# Shaping a minibinder for a CopG family regulator

The starting design is a 72-residue minibinder that rests two helices and neighboring loops against its target, a CopG family transcriptional regulator from Nocardiaceae. The structures and binding outcomes described here are all computed predictions, not experimental measurements.

Target sequence: MSAEVVQLSSNGEEKSSGAAELGHDDTIVPSTVHLAVGVAHGLAQESKRTGRTHGEVVITAIEDVHSDLESLLFPGGKIGGSLFRARGVGGKPSEGKAEKKGVTVGLYADDWVIIDQLKDQFKARSRSHLIGTALKAHLGLDATTQTESD

Starting binder sequence: SINPENMTEEEFLAVMREAIELEKKNDPEFAEMLEKILKILEKDPYNEKAYQELDKVEVEWWRRYLRYKEQQ

Predicted complex (target, then binder):
Amino acid sequence: MSAEVVQLSSNGEEKSSGAAELGHDDTIVPSTVHLAVGVAHGLAQESKRTGRTHGEVVITAIEDVHSDLESLLFPGGKIGGSLFRARGVGGKPSEGKAEKKGVTVGLYADDWVIIDQLKDQFKARSRSHLIGTALKAHLGLDATTQTESD
Amino acid sequence: SINPENMTEEEFLAVMREAIELEKKNDPEFAEMLEKILKILEKDPYNEKAYQELDKVEVEWWRRYLRYKEQQ
């Protein structure tokens, strides 16, 4: 009954007052990430091709590339750890003027918790860095551009 | 009307601005924090530190916004 968006449920049994304490929360929370234009385009094309939301594509991408995330996020490897803080190399936005596009991603609150845990675990700079890296790899944008059409 | 699964960046920022105005009546300190973050992002949309701060509170301000809209 108290849901503000229709997918939160109206007053269904599934939205009892204790749902959040059980770790089951169906609230879709939007967040804006900034993606390189080619990655944003690839996300939009995949969403259209599959009928999935941006959030569904993002989750799929992260799960697909999870085992490679560390090397994908920092292709130059790791340095430091003795006198200086350990850090990854190759994570700065190259060509700091590379064009970016804001894209809103809607996911369950619990999904964002997992994404933030991965961000902290792998030391990604931001949600945008993590999500953009996963999308780029999952959609094959590392090897070829997705902006060409026949 | 606004669908969090299919929302433009412009719609997101507009909702965030509205949420800040509603929050001023309920929790002015939280509203002030959100407003500082928003102003940084409006000037520098690539500011990683501001994104990190927004991410920490995004679930909370979104849930509060939904509650405030329900009360209207």

The target's strand from Ile28 to His34 runs through the interface, meeting binder residues that include Pro4, Met7, Glu9, Phe12, Tyr51, Glu58, Val59 and Trp62. The binder's third helix also forms salt bridges with target Asp25, Arg125 and Arg127.

Each round makes substitutions in the template, meaning the best binder so far, and is compared with it.

## Round 1

Glu9→Gln/Glu58→Trp is strongly disfavored by the calculation. In the template, Glu9 hydrogen-bonds to target His34 and Glu58 lies against target Ser31. The variant loses both negative charges and adds a bulky ring, but it cannot be placed reliably, so the cause stays open.

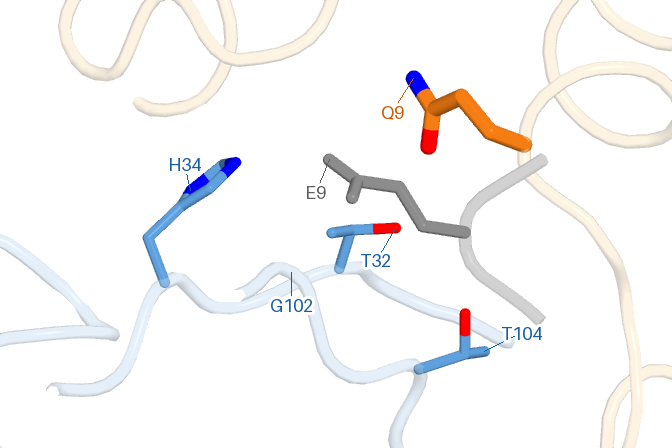
Glu9→Gln, with the old side chain gray, the new one orange, and target Thr32, His34, Gly102 and Thr104 blue. Throughout, dashed lines are the polar contacts of just the one model drawn; a bond that most other predictions lack is treated as absent in the text.

## Round 2

With Glu9→Phe/Phe12→Leu/Glu58→Arg, the design is disfavored. Phe9 loses the hydrogen bond to target His34, and Leu12 only grazes target Thr32, where phenylalanine covers Pro30 through Thr32. Arg58 brings positive charge near target Arg127, probably a repulsion, and the binder shifts on the surface.

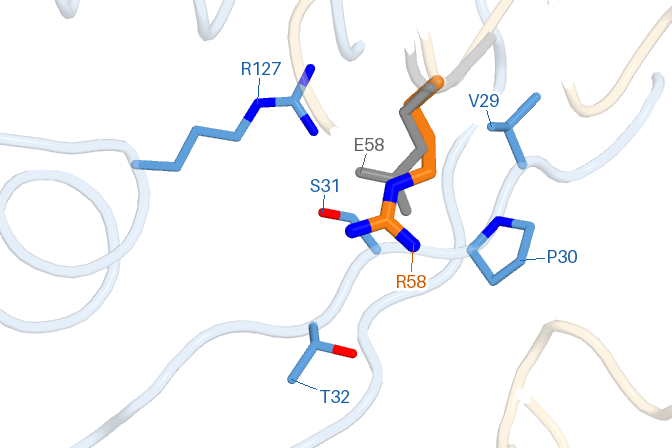
Glu58→Arg beside target Val29 through Thr32 and Arg127.

## Round 3

Glu48→Gln/Val59→Phe is heavily disfavored. Neutral glutamine cannot keep Glu48's salt bridge to target Arg125, and phenylalanine may be too large for valine's place against target Val29 and Ala109. Without a dependable model of the complex, both explanations remain inferences.

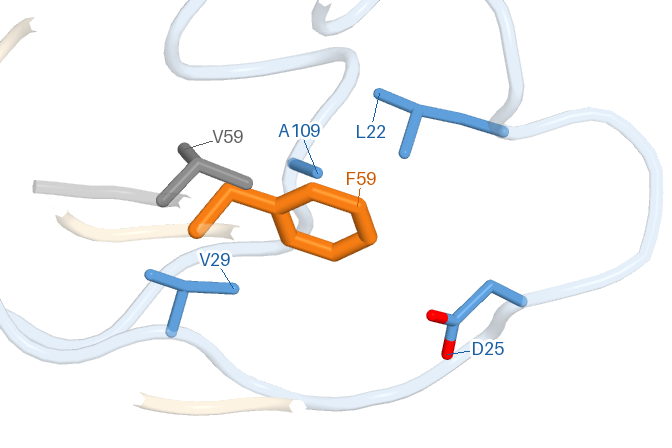
Val59→Phe with target Leu22, Asp25, Val29 and Ala109.

## Round 4

Next comes Phe12→Asn/Glu58→Ile, which the calculation disfavors. Asn12 trades the ring's packing along the strand for a hydrogen bond to target Thr32, while Ile58 adds contact with target Val29. Binder Glu9 also loses its bond to target His34. The gains apparently do not cover the losses.

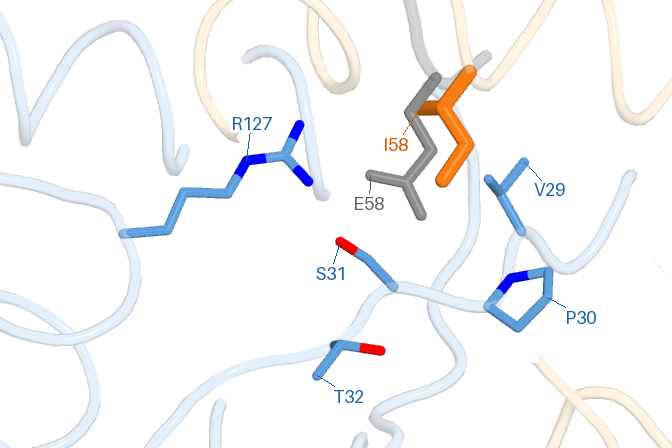
Glu58→Ile near target Val29, Ser31 and Arg127.

## Round 5

Glu5→Tyr/Asp55→Asn is favored by the calculation. Tyr5 offers an aromatic ring to the same target residues that the loop's glutamate touches, Ile28 and Thr53. Asn55 exchanges a salt bridge to target Arg127 for a hydrogen bond and removes a negative charge near target Asp116. Better packing or less repulsion could explain the gain. Both substitutions enter the template.

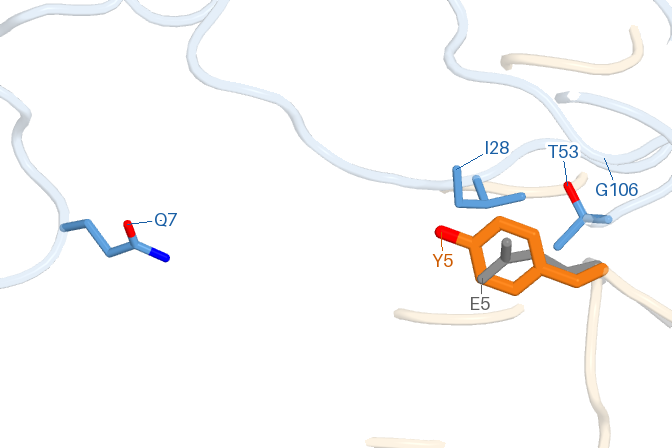
Glu5→Tyr with target Gln7, Ile28, Thr53 and Gly106.

## Round 6

The pair Phe12→Gln/Glu58→Val is disfavored. Gln12 replaces aromatic packing on target Pro30 with hydrogen bonds to that residue's backbone and to Thr32. Val58 touches target Val29 but gives up glutamate's hydrogen bond to target Ser31. New hydrogen bonds need not pay, since polar groups must shed water to form them.

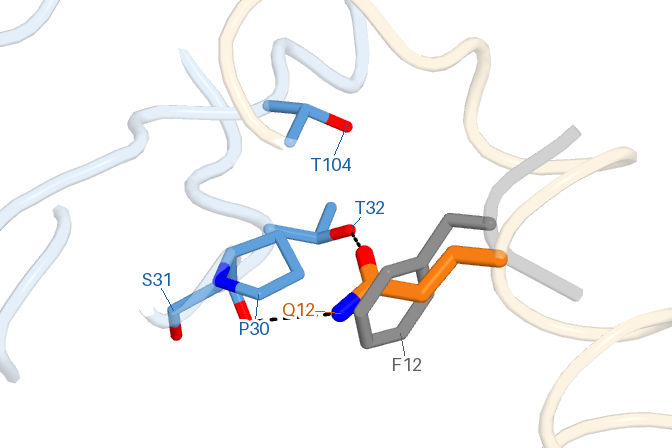
Phe12→Gln beside target Pro30, Ser31, Thr32 and Thr104.

## Round 7

For Glu9→Ser/Glu58→Gln, the calculation shows no real preference, and the template stands. Ser9 bonds to the target's Gly102 backbone instead of His34. Gln58 leaves target Ser31 to hydrogen-bond with Arg127 and the Pro30 backbone. These alternative polar contacts may roughly replace the old ones.

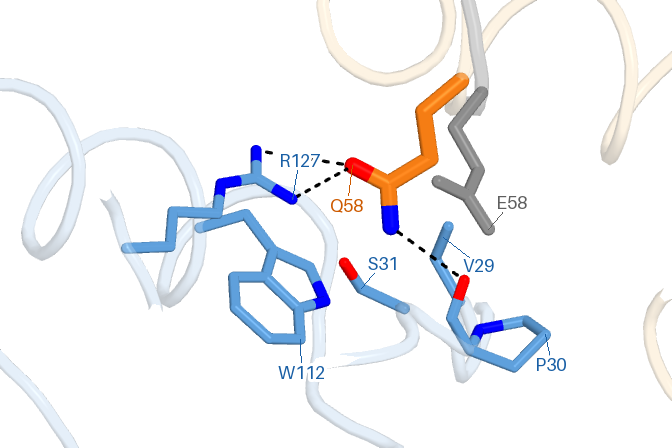
Glu58→Gln among target Val29, Pro30, Ser31, Trp112 and Arg127.

## Round 8

Met7→Asp/Val59→Tyr/Arg63→Glu is disfavored by a wide margin. No trustworthy placement emerges, but the old contacts suggest reasons. A charge replaces the methionine lying on target Pro30 and Thr104, a large ring replaces the valine against target Val29, and an acid replaces the salt-bridge partner of target Asp25.

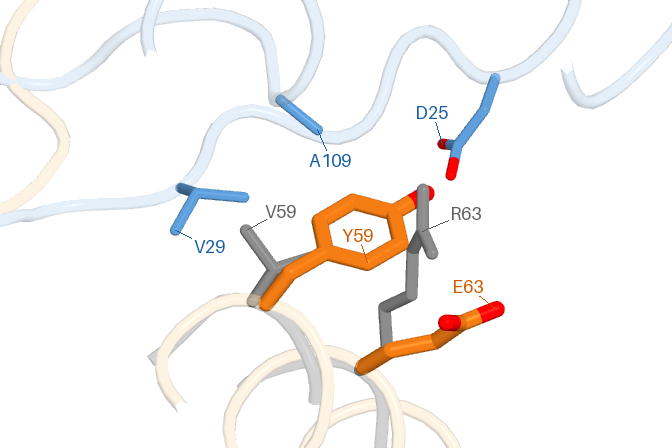
Val59→Tyr/Arg63→Glu laid onto the template's pose, with target Asp25, Val29 and Ala109.

## Round 9

Thr8→Ile/Glu58→Leu proves strongly disfavored. The template's Thr8 only brushes target Thr104, whereas its Glu58 makes a hydrogen bond to target Ser31 that leucine's side chain cannot form. The variant's position is too uncertain to show which substitution matters.

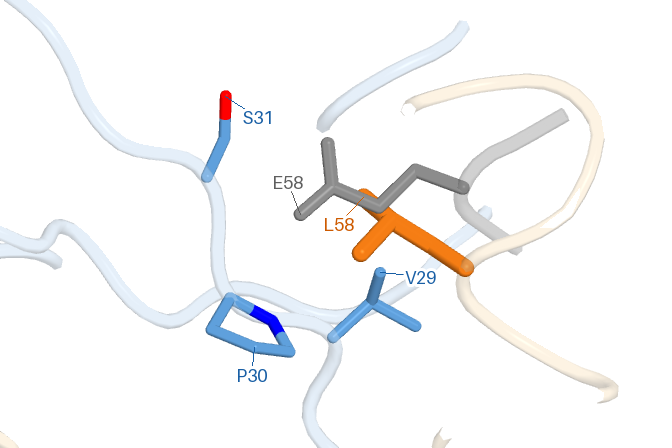
Glu58→Leu next to target Val29, Pro30 and Ser31.

## Round 10

With Tyr51→Trp/Val59→Ile/Arg63→Lys, the design is favored and becomes the template. Trp51 presents a larger ring to the same target residues, Thr32 and His34, and Ile59 adds a carbon against target Val29 and Ala109. Lys63 keeps the salt bridge to target Asp25 and also reaches Thr27. Binder Glu58 gains a salt bridge to target Arg127. These conservative changes seem to refine the fit, though none can be credited alone.

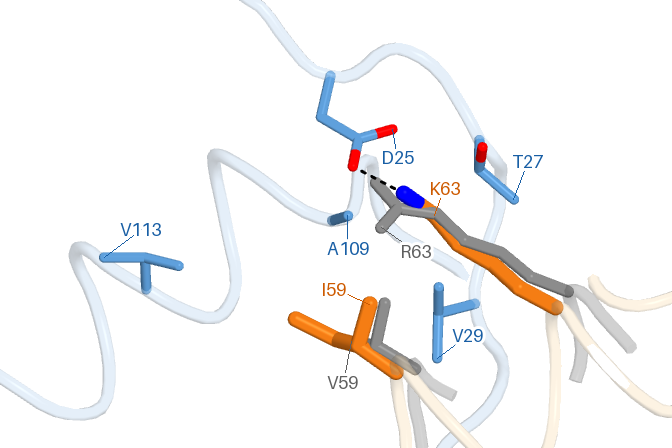
Val59→Ile/Arg63→Lys with target Asp25, Thr27, Val29, Ala109 and Val113.

## Round 11

Tyr46→Phe/Lys63→Glu comes out about even and is not kept. Phe46 still lies against target His34 and Lys100 but loses the hydrogen bond to the latter's backbone. Glu63 turns the salt bridge with target Asp25 into a meeting of like charges. The contacts do not explain why this costs so little.

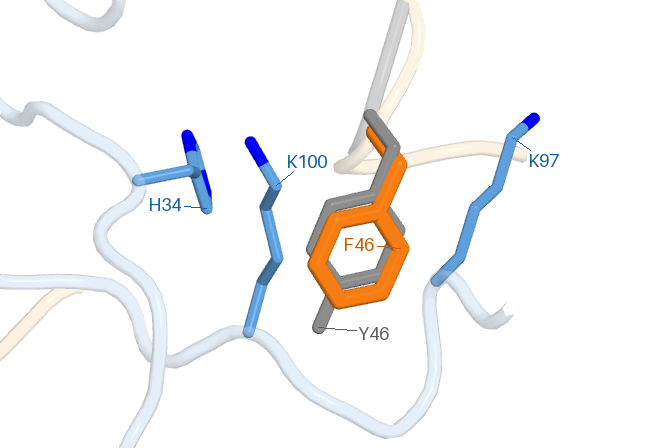
Tyr46→Phe beside target His34, Lys97 and Lys100.

## Round 12

Met7→Arg/Thr8→Tyr is sharply disfavored, with no reliable bound arrangement. The template's Met7 rests on target Pro30 and Thr104 and bonds to the latter through its backbone, while Thr8 hardly participates. Added charge and bulk may unsettle this loop.

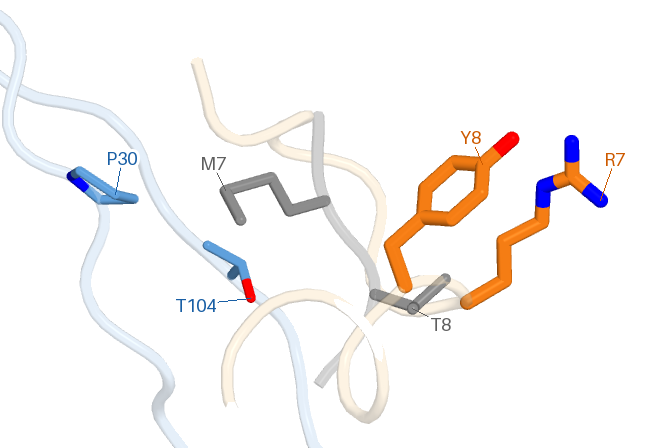
Met7→Arg/Thr8→Tyr laid onto the template's pose, with target Pro30 and Thr104.

## Round 13

Given Glu48→Phe/Ile59→Leu, the calculation disfavors the variant. Phe48 touches target His34, abandoning glutamate's salt bridge to target Arg125 and hydrogen bond to Ser126, and binder Tyr46 loses its own contact with that histidine. Leu59 keeps target Val29 and Ala109 and adds Trp112. The lost polar contacts are a plausible cause, though leucine's shape may also matter.

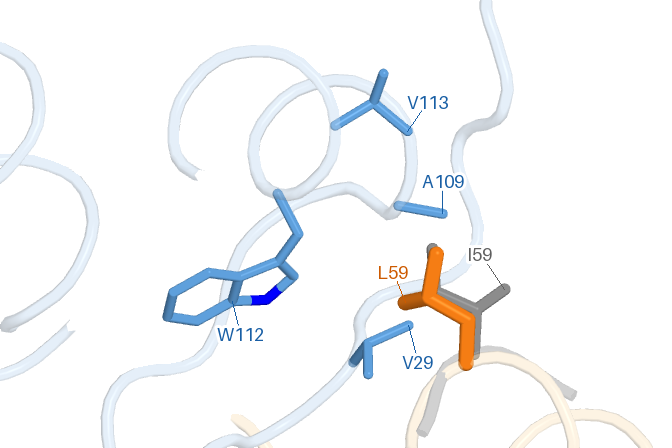
Ile59→Leu among target Val29, Ala109, Trp112 and Val113.

## Round 14

Pro4→Leu/Glu9→Asp/Phe12→Ile is heavily disfavored. Leu4 retains target Ile28 and Pro30, and Ile12 keeps target Pro30 while adding Thr104. The shorter Asp9 bonds to target Thr32 instead of His34. Binder Pro45, Glu48 and Trp62 also lose hydrogen bonds to the target, suggesting a disturbance that spreads across the interface.

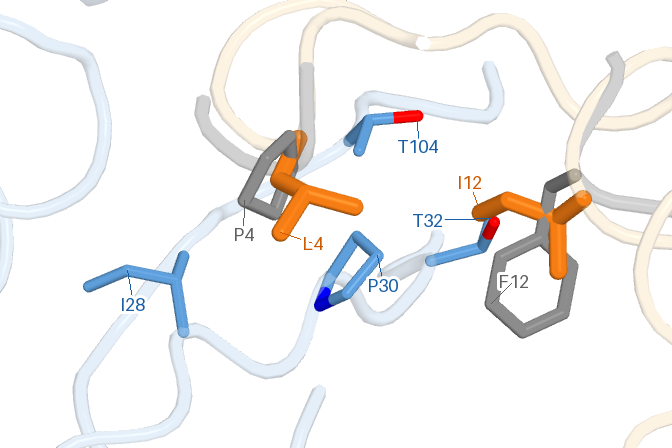
Pro4→Leu/Phe12→Ile, the old binder laid onto the new pose, with target Ile28, Pro30, Thr32 and Thr104.

## Round 15

Tyr5→Leu/Gln52→Tyr is neither clearly favored nor disfavored, so the template stays. Leu5 preserves packing against target Ile28 and Thr53 and adds Gly106. Tyr52 only skims the surface, losing glutamine's bond to the target's Arg125 backbone, and binder Glu48 loses its bond to target Ser126. Gains and losses may cancel.

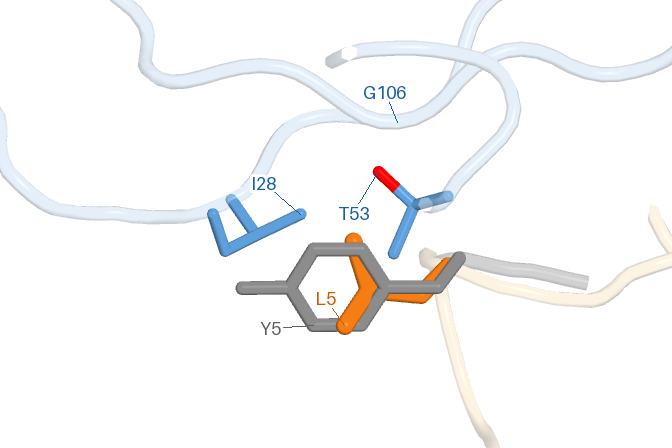
Tyr5→Leu with target Ile28, Thr53 and Gly106.

## Round 16

Glu23→Asp/Gln52→Asn is favored by the calculation, and both are carried forward. The shorter Asn52 keeps the hydrogen bond to the target's Arg125 backbone and now also rests against Ser126. Binder position 23 has no consistent target contact before or after, so Asn52 is the likelier contributor, although it is not tested alone.

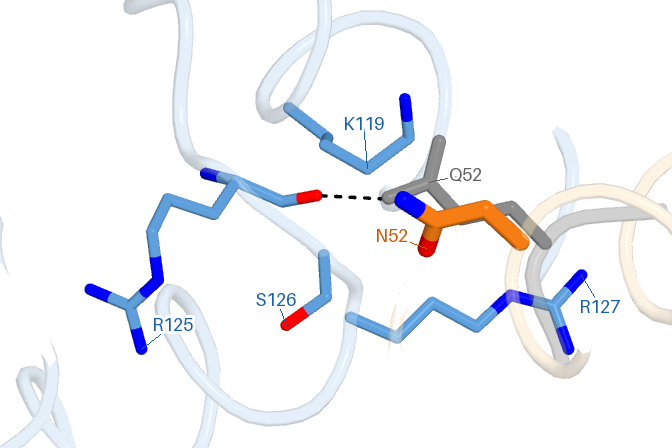
Gln52→Asn near target Lys119, Arg125, Ser126 and Arg127.

## Round 17

With Glu58→Lys/Ile59→Val/Lys63→Ile, the design is strongly disfavored. Lys58 bonds to the target's Pro30 backbone but puts positive charge beside target Arg127, glutamate's salt-bridge partner. Val59 keeps the same neighbors with less bulk, and Ile63 loses target Asp25 and Thr27. The charge reversal is a likely contributor.

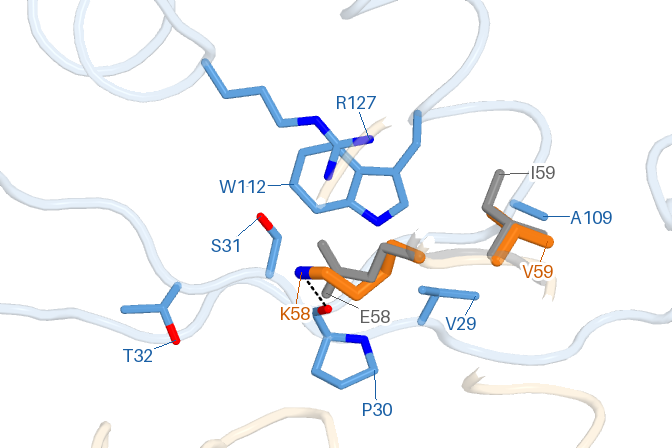
Glu58→Lys/Ile59→Val with target Val29, Pro30, Ala109 and Arg127.

## What the target wants

The best design is that of round 16, strongly favored over the start by the calculation. It carries Glu5→Tyr/Glu23→Asp/Tyr51→Trp/Gln52→Asn/Asp55→Asn/Val59→Ile/Arg63→Lys, and its interface is predicted with confidence.

Final binder sequence: SINPYNMTEEEFLAVMREAIELDKKNDPEFAEMLEKILKILEKDPYNEKAWNELNKVEIEWWKRYLRYKEQQ

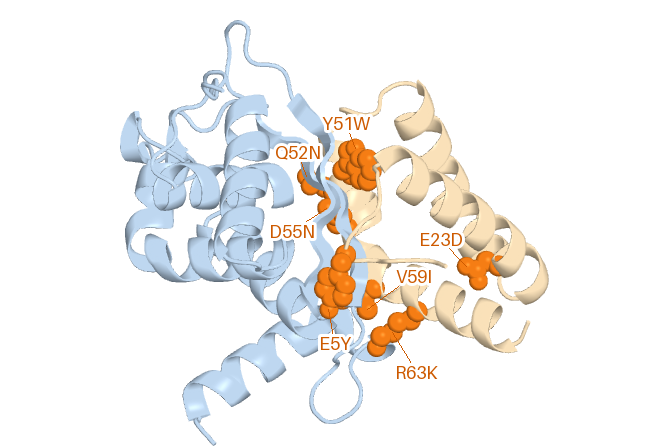
The final complex, with the target pale blue, the binder pale orange, and side chains that differ from the start as orange spheres.

The predictions favor nonpolar cover along the target's Ile28 to His34 strand. The binder supplies it through Pro4, Met7, Phe12 and Trp62, tyrosine or perhaps leucine at 5, aromatic rings at 46 and 51, and a compact branched residue such as isoleucine at 59.

Around target Arg125 to Arg127, they favor polar binder residues: glutamate at 48 and 58, and asparagine at 52 and at 55, where an acid would sit near target Asp116. Binder Glu9 suits target His34 and binder Lys63 suits target Asp25, although variants lacking either pairing can come out level.

Because substitutions always come in groups, the warnings are inferences. The predictions argue against charge at binder position 7, replacing the ring at 12, removing the acid at 48, hydrophobic or positive residues at 58, and aromatic bulk at 59.